Editing a nanobody against a TusA family sulfurtransferase

A tryptophan on a helix, with acidic residues and a lysine close by, marks the site studied here. The target is a TusA family sulfurtransferase from Pseudomonadota, and the binder is a nanobody.

Target sequence: MPEEKIVDARDTFCPGPLMELISFMKRAEIGDQLELLSTDEGSANDVPEWISKVGHELVSNEKIDDVWHIKVRKAK

Starting nanobody: QVQLVESGGGLVQVGGSLRLSCVVSGSISYILFIGWYRQAPGKRREMVADILIGGDLDYAGSVKGRFTISRDNAKKTSYLQMNNVKPEDTGVYYCRLPHSRDYWGQGTQVTVSS

This is the structural model for those sequences.
Amino acid sequence: MPEEKIVDARDTFCPGPLMELISFMKRAEIGDQLELLSTDEGSANDVPEWISKVGHELVSNEKIDDVWHIKVRKAK
Amino acid sequence: QVQLVESGGGLVQVGGSLRLSCVVSGSISYILFIGWYRQAPGKRREMVADILIGGDLDYAGSVKGRFTISRDNAKKTSYLQMNNVKPEDTGVYYCRLPHSRDYWGQGTQVTVSS
Repeated sequence: MPEEKIVDARDTFCPGPLMELISFMKRAEIGDQLELLSTDEGSANDVPEWISKVGHELVSNEKIDDVWHIKVRKAK
Repeated sequence: QVQLVESGGGLVQVGGSLRLSCVVSGSISYILFIGWYRQAPGKRREMVADILIGGDLDYAGSVKGRFTISRDNAKKTSYLQMNNVKPEDTGVYYCRLPHSRDYWGQGTQVTVSS
């Protein structure tokens, strides 16, 4: 079964949220979904860019109550 | 303000080696990823190699096993080690830093002679 996990990186600054996501992604299995929570505006651009370059899937990227919720799926 | 300056280009014999450098300067706290691209006369600019934050590497199939990308964080520099070069490697080599905006260097010419 694919797992879903939350990566809470609120109150950190770039590249902190992305680095935390990368750490969890390395431990995840193909098909797993991770949801990054970030209060850093840079995450909204940097995380999708990293996901695209590596070849993972960007599921959604939304700002809710001043928190970026970025869902990604490990594809490789 | 971010600037990229490539260096190390020149004339190299088929089968030889050449090392390109890309120095990143300006107001930048980290490098998300840095890539090398090349453009031969009459062809589209193509990706050669990328090195990402987190350590992932990617290479174009035509250079895999011959080129090695690396980075020196202390010097904010990326290197492209070109080994066993072929005539098809001739072109202008650019480094690219996609961050808040897309940054490109002005390019360095590599010419492979027989």

All structures and binding effects here are computed by a model, not measured. Residues are numbered sequentially along each chain, without an antibody numbering scheme. Each candidate is made from the best design so far, called the template, and is compared with it. The starting nanobody is the first template.

1. What does I31A do in the binder's CDR1, where I31 has no steady contact with the target? The edit is predicted to be very harmful, and the template stays. The model cannot place this candidate with confidence. Contacts do not explain the loss, though isoleucine may support the loop's shape from within.

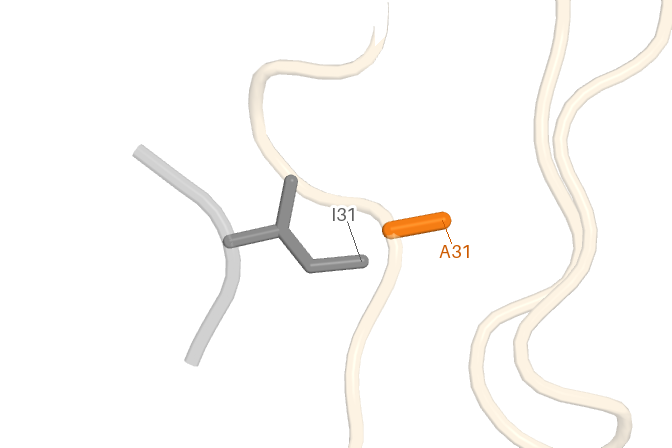
I31A laid onto the template's pose, with the old side chain gray and the new one orange; target residues, blue in these close-ups, are too distant to be drawn here. Only one of the repeated predictions is pictured each time, with dashes for its possible hydrogen bonds; the text counts only contacts that most of the models share.

2. How does L32R fare, given that this CDR1 leucine lies against target D46 and E49? Predicted affinity decreases sharply, so the edit is dropped. No reliable pose emerges. Arginine seems a natural partner for these acids, but the space may suit a compact, nonpolar side chain better.

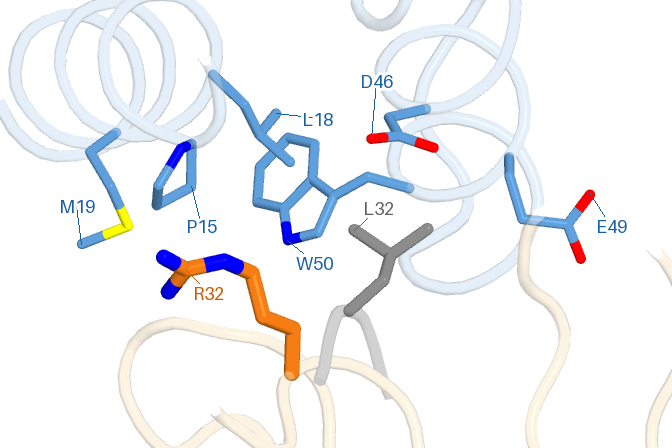
L32R laid onto the template's pose, with target P15, L18, M19, D46, E49 and W50.

3. What follows from G54M in CDR2, where the glycine backbone hydrogen-bonds to target K26? The predicted effect is negative, and G54 stays. The candidate's placement is uncertain. Glycine allows backbone angles that other residues resist, and this loop may rely on them.

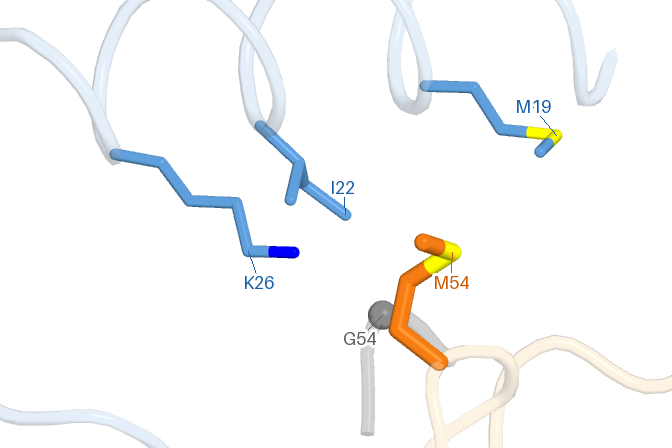
G54M beside target M19, I22 and K26.

4. What happens with P98Y and S100R together in CDR3? Binder P98 only grazes target E49, and S100 has no lasting contact. The pair is predicted to stabilize the complex greatly, and this candidate becomes the template. Y98 rests against E49, which binder L32 gives up, while R100 brushes target C14 and G42. The broad tyrosine ring plausibly covers E49 better, but this comparison cannot divide the credit between the edits.

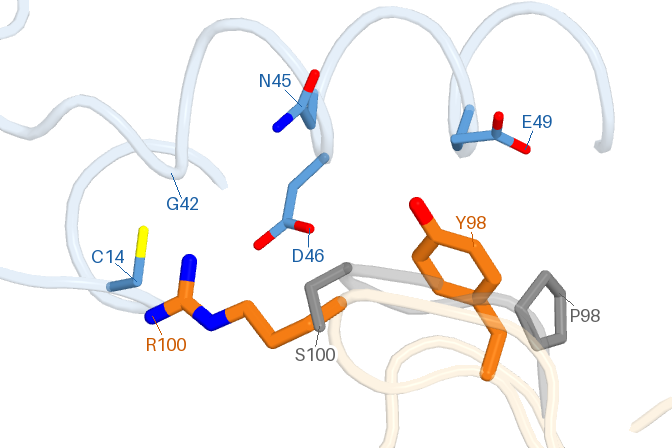
P98Y and S100R with target C14, G42, N45, D46 and E49.

5. What comes of pairing D58V in CDR2 with R100V in CDR3? Binder D58 lightly touches target K53, and R100 skims C14 and G42. The pair is predicted to be very harmful and is discarded. The model finds no convincing pose. Both edits replace a charge with a branched, greasy group at the edge of the interface, and either could be responsible.

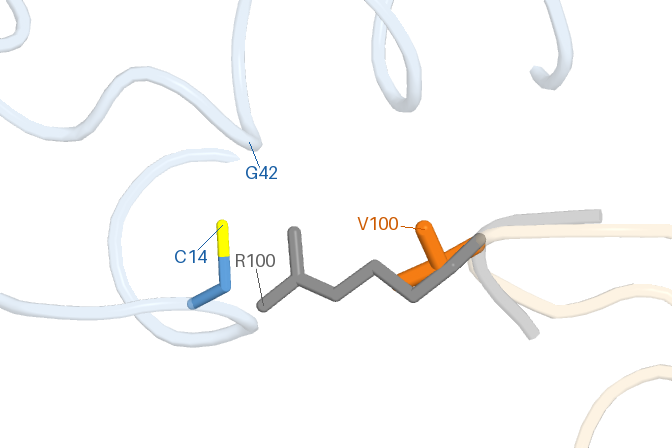
R100V laid onto the template's pose, near target C14 and G42.

6. How do G54D and Y98E change things? In the template, the G54 backbone bonds to target K26, and Y98 lies on target E49. Predicted affinity decreases, and the template stands. D54 meets target I22 and forms a salt bridge with K26, while E98 forms one with K53. Binder L32 and R100 pick up contacts with E49, but binder D50 stops packing against K53. The new charge pairs apparently fail to repay the loss of the ring, the flexible glycine, or both.

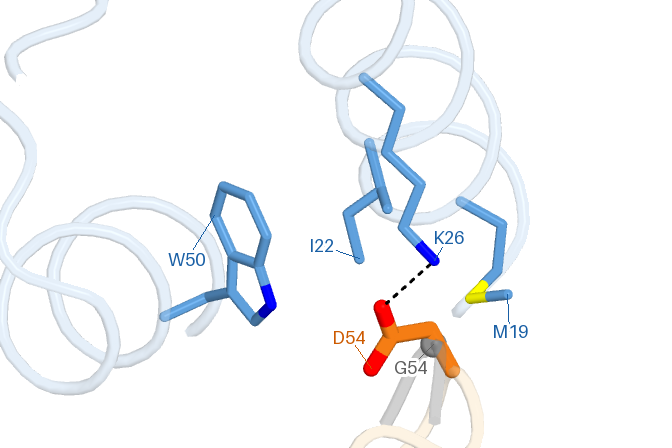
G54D among target M19, I22, K26 and W50.

7. What is the effect of Y98L alone, at the CDR3 position that covers target E49? The edit is predicted to destabilize the complex severely, so Y98 stays. L98 makes no steady contact, although binder L32 returns to E49. This isolates the tyrosine's value, which probably lies in its reach and flat ring more than in simple greasiness.

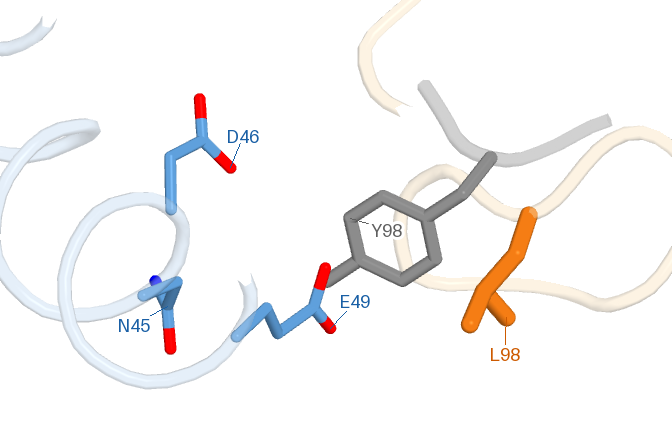
Y98L with target N45, D46 and E49.

8. Where do I53L and D56V in CDR2 lead? Binder I53 sits against target P15 and M19, with a backbone hydrogen bond to W50, and D56 just reaches target V54. The pair is predicted to be harmless but no real gain, and the template is kept. L53 preserves the backbone bond and lies against L18, M19 and I22, while V56 has no steady contact. Binder L32 and L52 add contacts with W50 and V54, respectively. This nonpolar patch seems to accept a differently shaped aliphatic side chain.

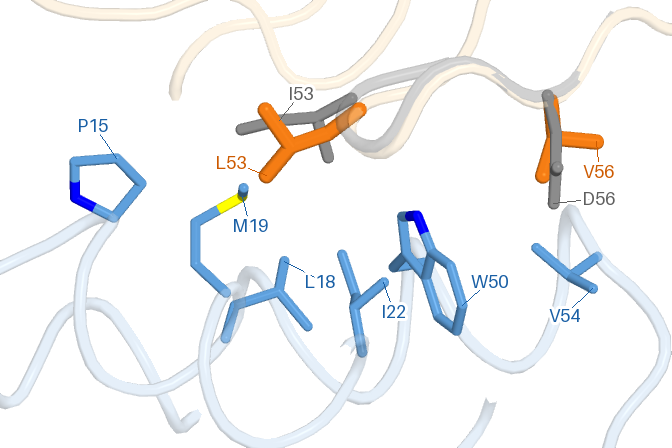
I53L and D56V with target P15, L18, M19, I22, W50 and V54.

9. What does Y30W do in CDR1? The tyrosine rests on target C14, P15 and D46 and hydrogen-bonds to D46. The predicted effect is negative, and Y30 is retained. W30 touches the same residues without the hydrogen bond, and binder L32 shifts from D46 to E49 and W50. The tyrosine hydroxyl probably supplies something that a larger ring cannot.

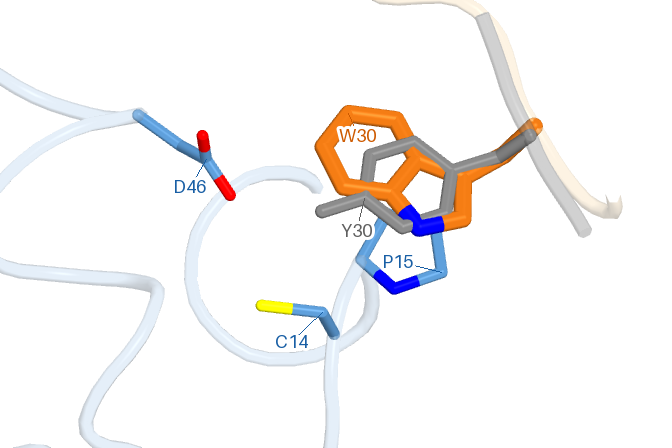
Y30W against target C14, P15 and D46.

10. How does I53M compare with the isoleucine, which contacts target P15 and M19 and bonds through its backbone to W50? Predicted affinity is essentially unchanged, and so the template stays. M53 keeps the backbone bond and settles against P15, L18 and I22, while binder L32 and L52 gain nearby contacts. A flexible nonpolar chain appears to serve about as well as a branched one.

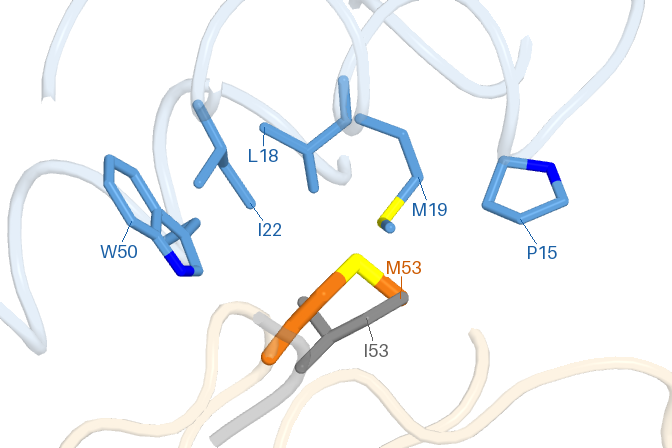
I53M with target P15, L18, M19, I22 and W50.

11. What follows from I34L, at a CDR1 position with no steady target contact? The edit is predicted to be helpful, and this candidate becomes the template. L34 also stays clear of the target, but binder D58 now forms a salt bridge with target K53. The effect is presumably indirect, perhaps a change in internal packing that adjusts how the loops sit.

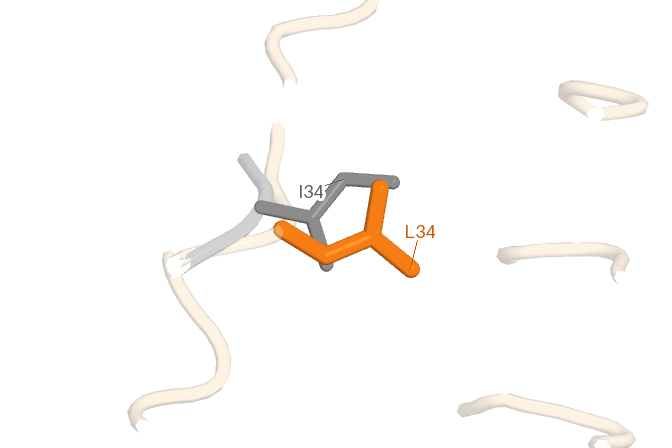
I34L, with no target residue near enough to be drawn.

12. What happens when D58E and R100K are combined? Binder D58 pairs with target K53, and R100 skims target C14, G42, N45 and D46. The predicted effect is about neutral, and neither edit is carried forward. E58 only brushes K53 and V54, K100 has no steady contact, and binder framework residue Y37 gains a hydrogen bond to K53. That bond may offset the lost salt bridge, or preserving both charges may be enough.

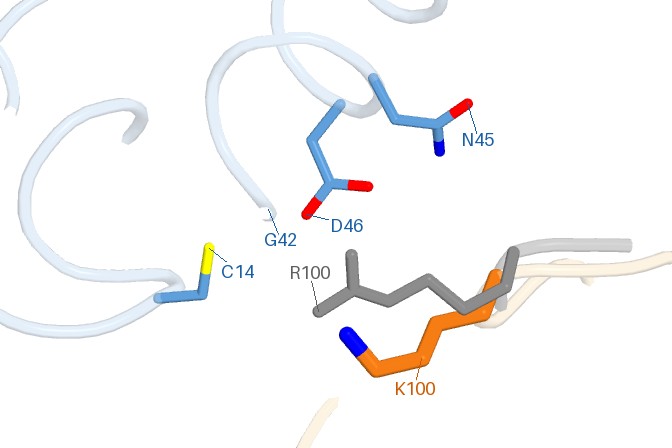
R100K near target C14, G42, N45 and D46.

13. How do F33L in CDR1 and I53P in CDR2 fare together? Binder F33 lies across target E49, W50 and K53, while I53 contacts P15 and M19 and makes its backbone bond to W50. They are predicted to destabilize the complex severely, and both are dropped. No trustworthy pose is found. Leucine gives up a central aromatic face and proline constrains the backbone, so either could account for the loss.

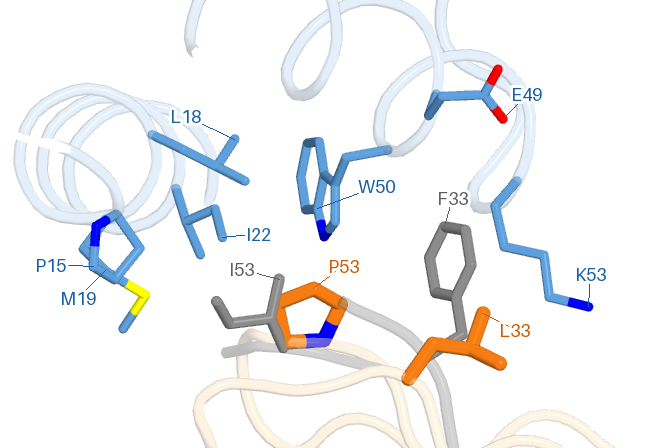
I53P and F33L laid onto the template's pose, with target P15, L18, M19, I22, E49, W50 and K53.

14. What does Y30S do where the binder's tyrosine covers target C14, P15 and D46 and hydrogen-bonds to D46? Predicted affinity decreases steeply, so Y30 stays. The model cannot settle on a pose. Serine has a hydroxyl but is probably too short to deliver it, and it has no ring to pack. Together with Y30W, this suggests that both features matter.

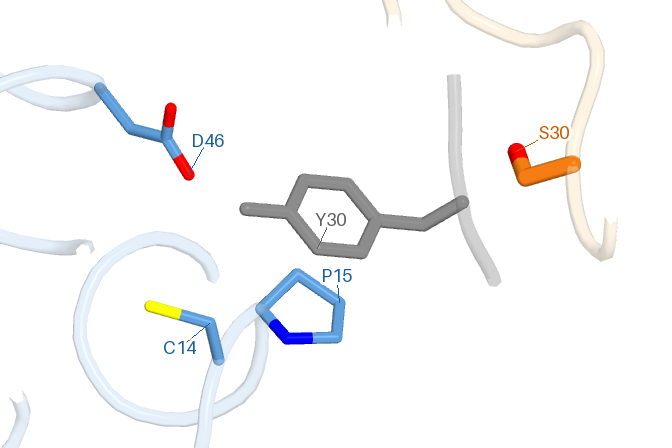
Y30S laid onto the template's pose, with target C14, P15 and D46.

15. What results from D58Y with R100D? Binder D58 has its salt bridge to target K53, and R100 lightly touches C14, G42, N45 and D46. The predicted effect is strongly negative, and the template holds. The nanobody adopts a different pose, with Y58 against target C14 and D40 and hydrogen-bonded to D40, and with D100 making a backbone hydrogen bond to K26. Removing an acid near K53, or adding one near D46, may disfavor the original arrangement.

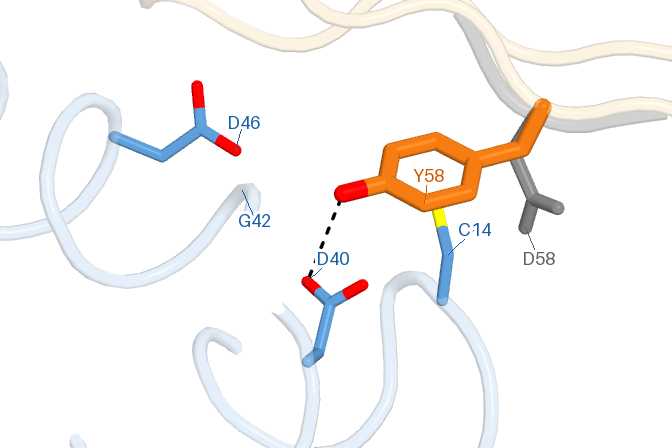
D58Y with the template laid onto the new pose, near target C14, D40, G42 and D46.

16. What does F33Y change by adding a hydroxyl to the CDR1 ring that spans target E49, W50 and K53? It is predicted to be very harmful, and F33 is kept. Y33 hydrogen-bonds to E49 and still touches E49 and K53, but it leaves W50. Binder L32 regains E49, and D58 loses its salt bridge. Accommodating the hydroxyl may pull the ring out of a snug fit, at a cost the new bond does not cover.

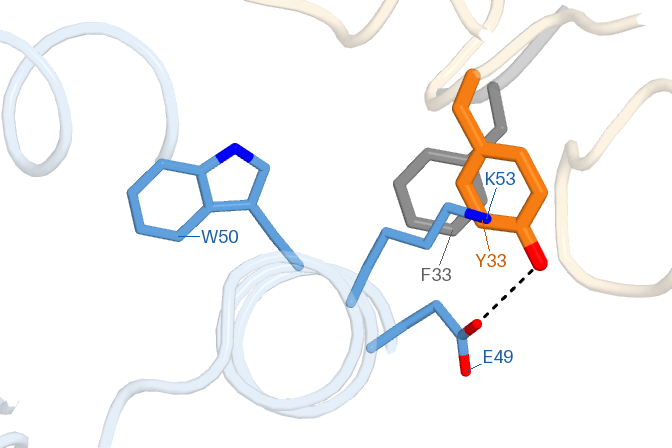
F33Y with target E49, W50 and K53.

17. How do L52F in CDR2 and R96K in CDR3 affect the complex? Binder L52 leans on target K53, and R96 holds a positive charge close to that same lysine. The pair is predicted to be harmless, with no clear benefit, so the template stays. F52 reaches both K53 and V54, and K96 keeps the like charge nearby. Binder L32 gains target L18, but D50 loses its packing with K53 and D58 its salt bridge. These gains and losses may roughly cancel.

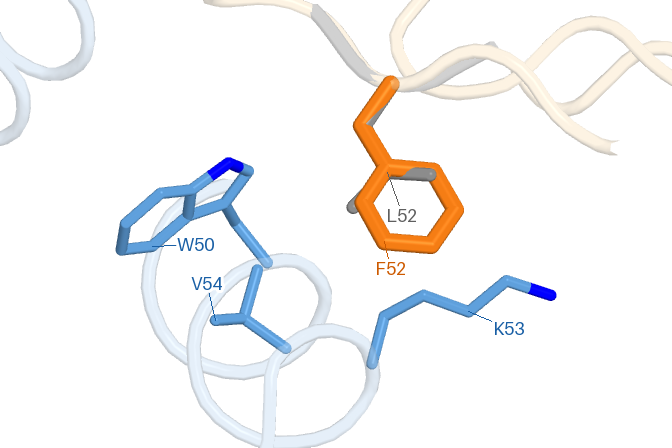
L52F beside target W50, K53 and V54.

18. What comes of G54V with Y98L? Binder G54 lies just within reach of target M19, I22 and K26, and Y98 rests on target E49. Predicted affinity decreases greatly, and the edits are discarded. The pose is too uncertain to read. Y98L was already very costly alone in an earlier template, so valine's share is unknown.

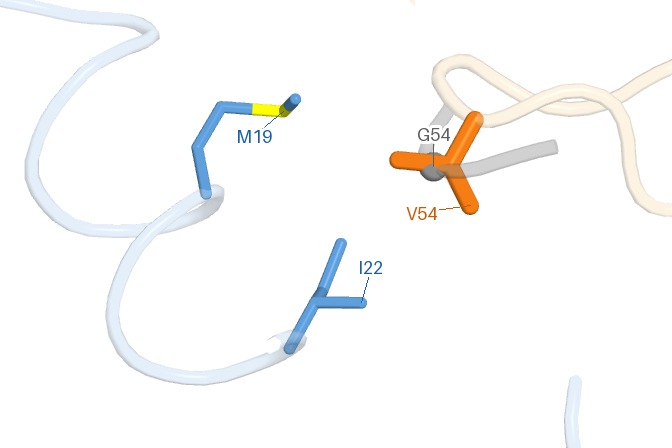
G54V near target M19 and I22.

The best design overall is candidate 11, which carries I34L, P98Y and S100R. Its predicted affinity is far higher than that of the starting nanobody, and its modelled interface is moderately confident.

Final nanobody: QVQLVESGGGLVQVGGSLRLSCVVSGSISYILFLGWYRQAPGKRREMVADILIGGDLDYAGSVKGRFTISRDNAKKTSYLQMNNVKPEDTGVYYCRLYHRRDYWGQGTQVTVSS

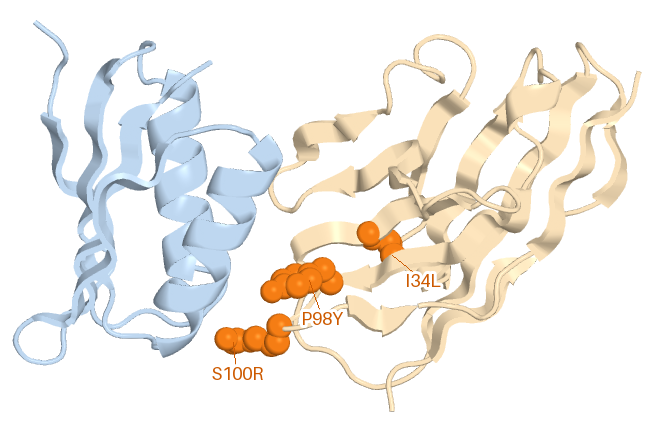
The whole final complex, with the target pale blue, the binder pale orange and the side chains that differ from the start as orange spheres.

The predictions favor a binder with well-fitted aromatic rings. Tyrosine at binder position 30 covers target C14 and P15 and hydrogen-bonds to D46. Phenylalanine at 33 spans E49, W50 and K53, and tyrosine at 98 covers E49. Leucine at 32 lies against D46. Position 53 suits isoleucine, leucine or methionine on the nonpolar patch around target M19, with the backbone bonded to W50.

Target K53 is met by an acid at binder position 50, a nonpolar side chain at 52 and an acid at 58, whose salt bridge can be lost without a clear predicted cost. The favored designs keep glycine at 54 and a positive residue at 100, although the latter is never tested alone. Away from the target, isoleucine at 31 and leucine at 34 are preferred.

The predictions argue against shrinking residue 31, placing arginine at 32, swapping out the rings at 30, 33 or 98, and replacing the glycine at 54. They also caution against judging an edit by a new hydrogen bond or salt bridge, since here such bonds can accompany a weaker predicted complex.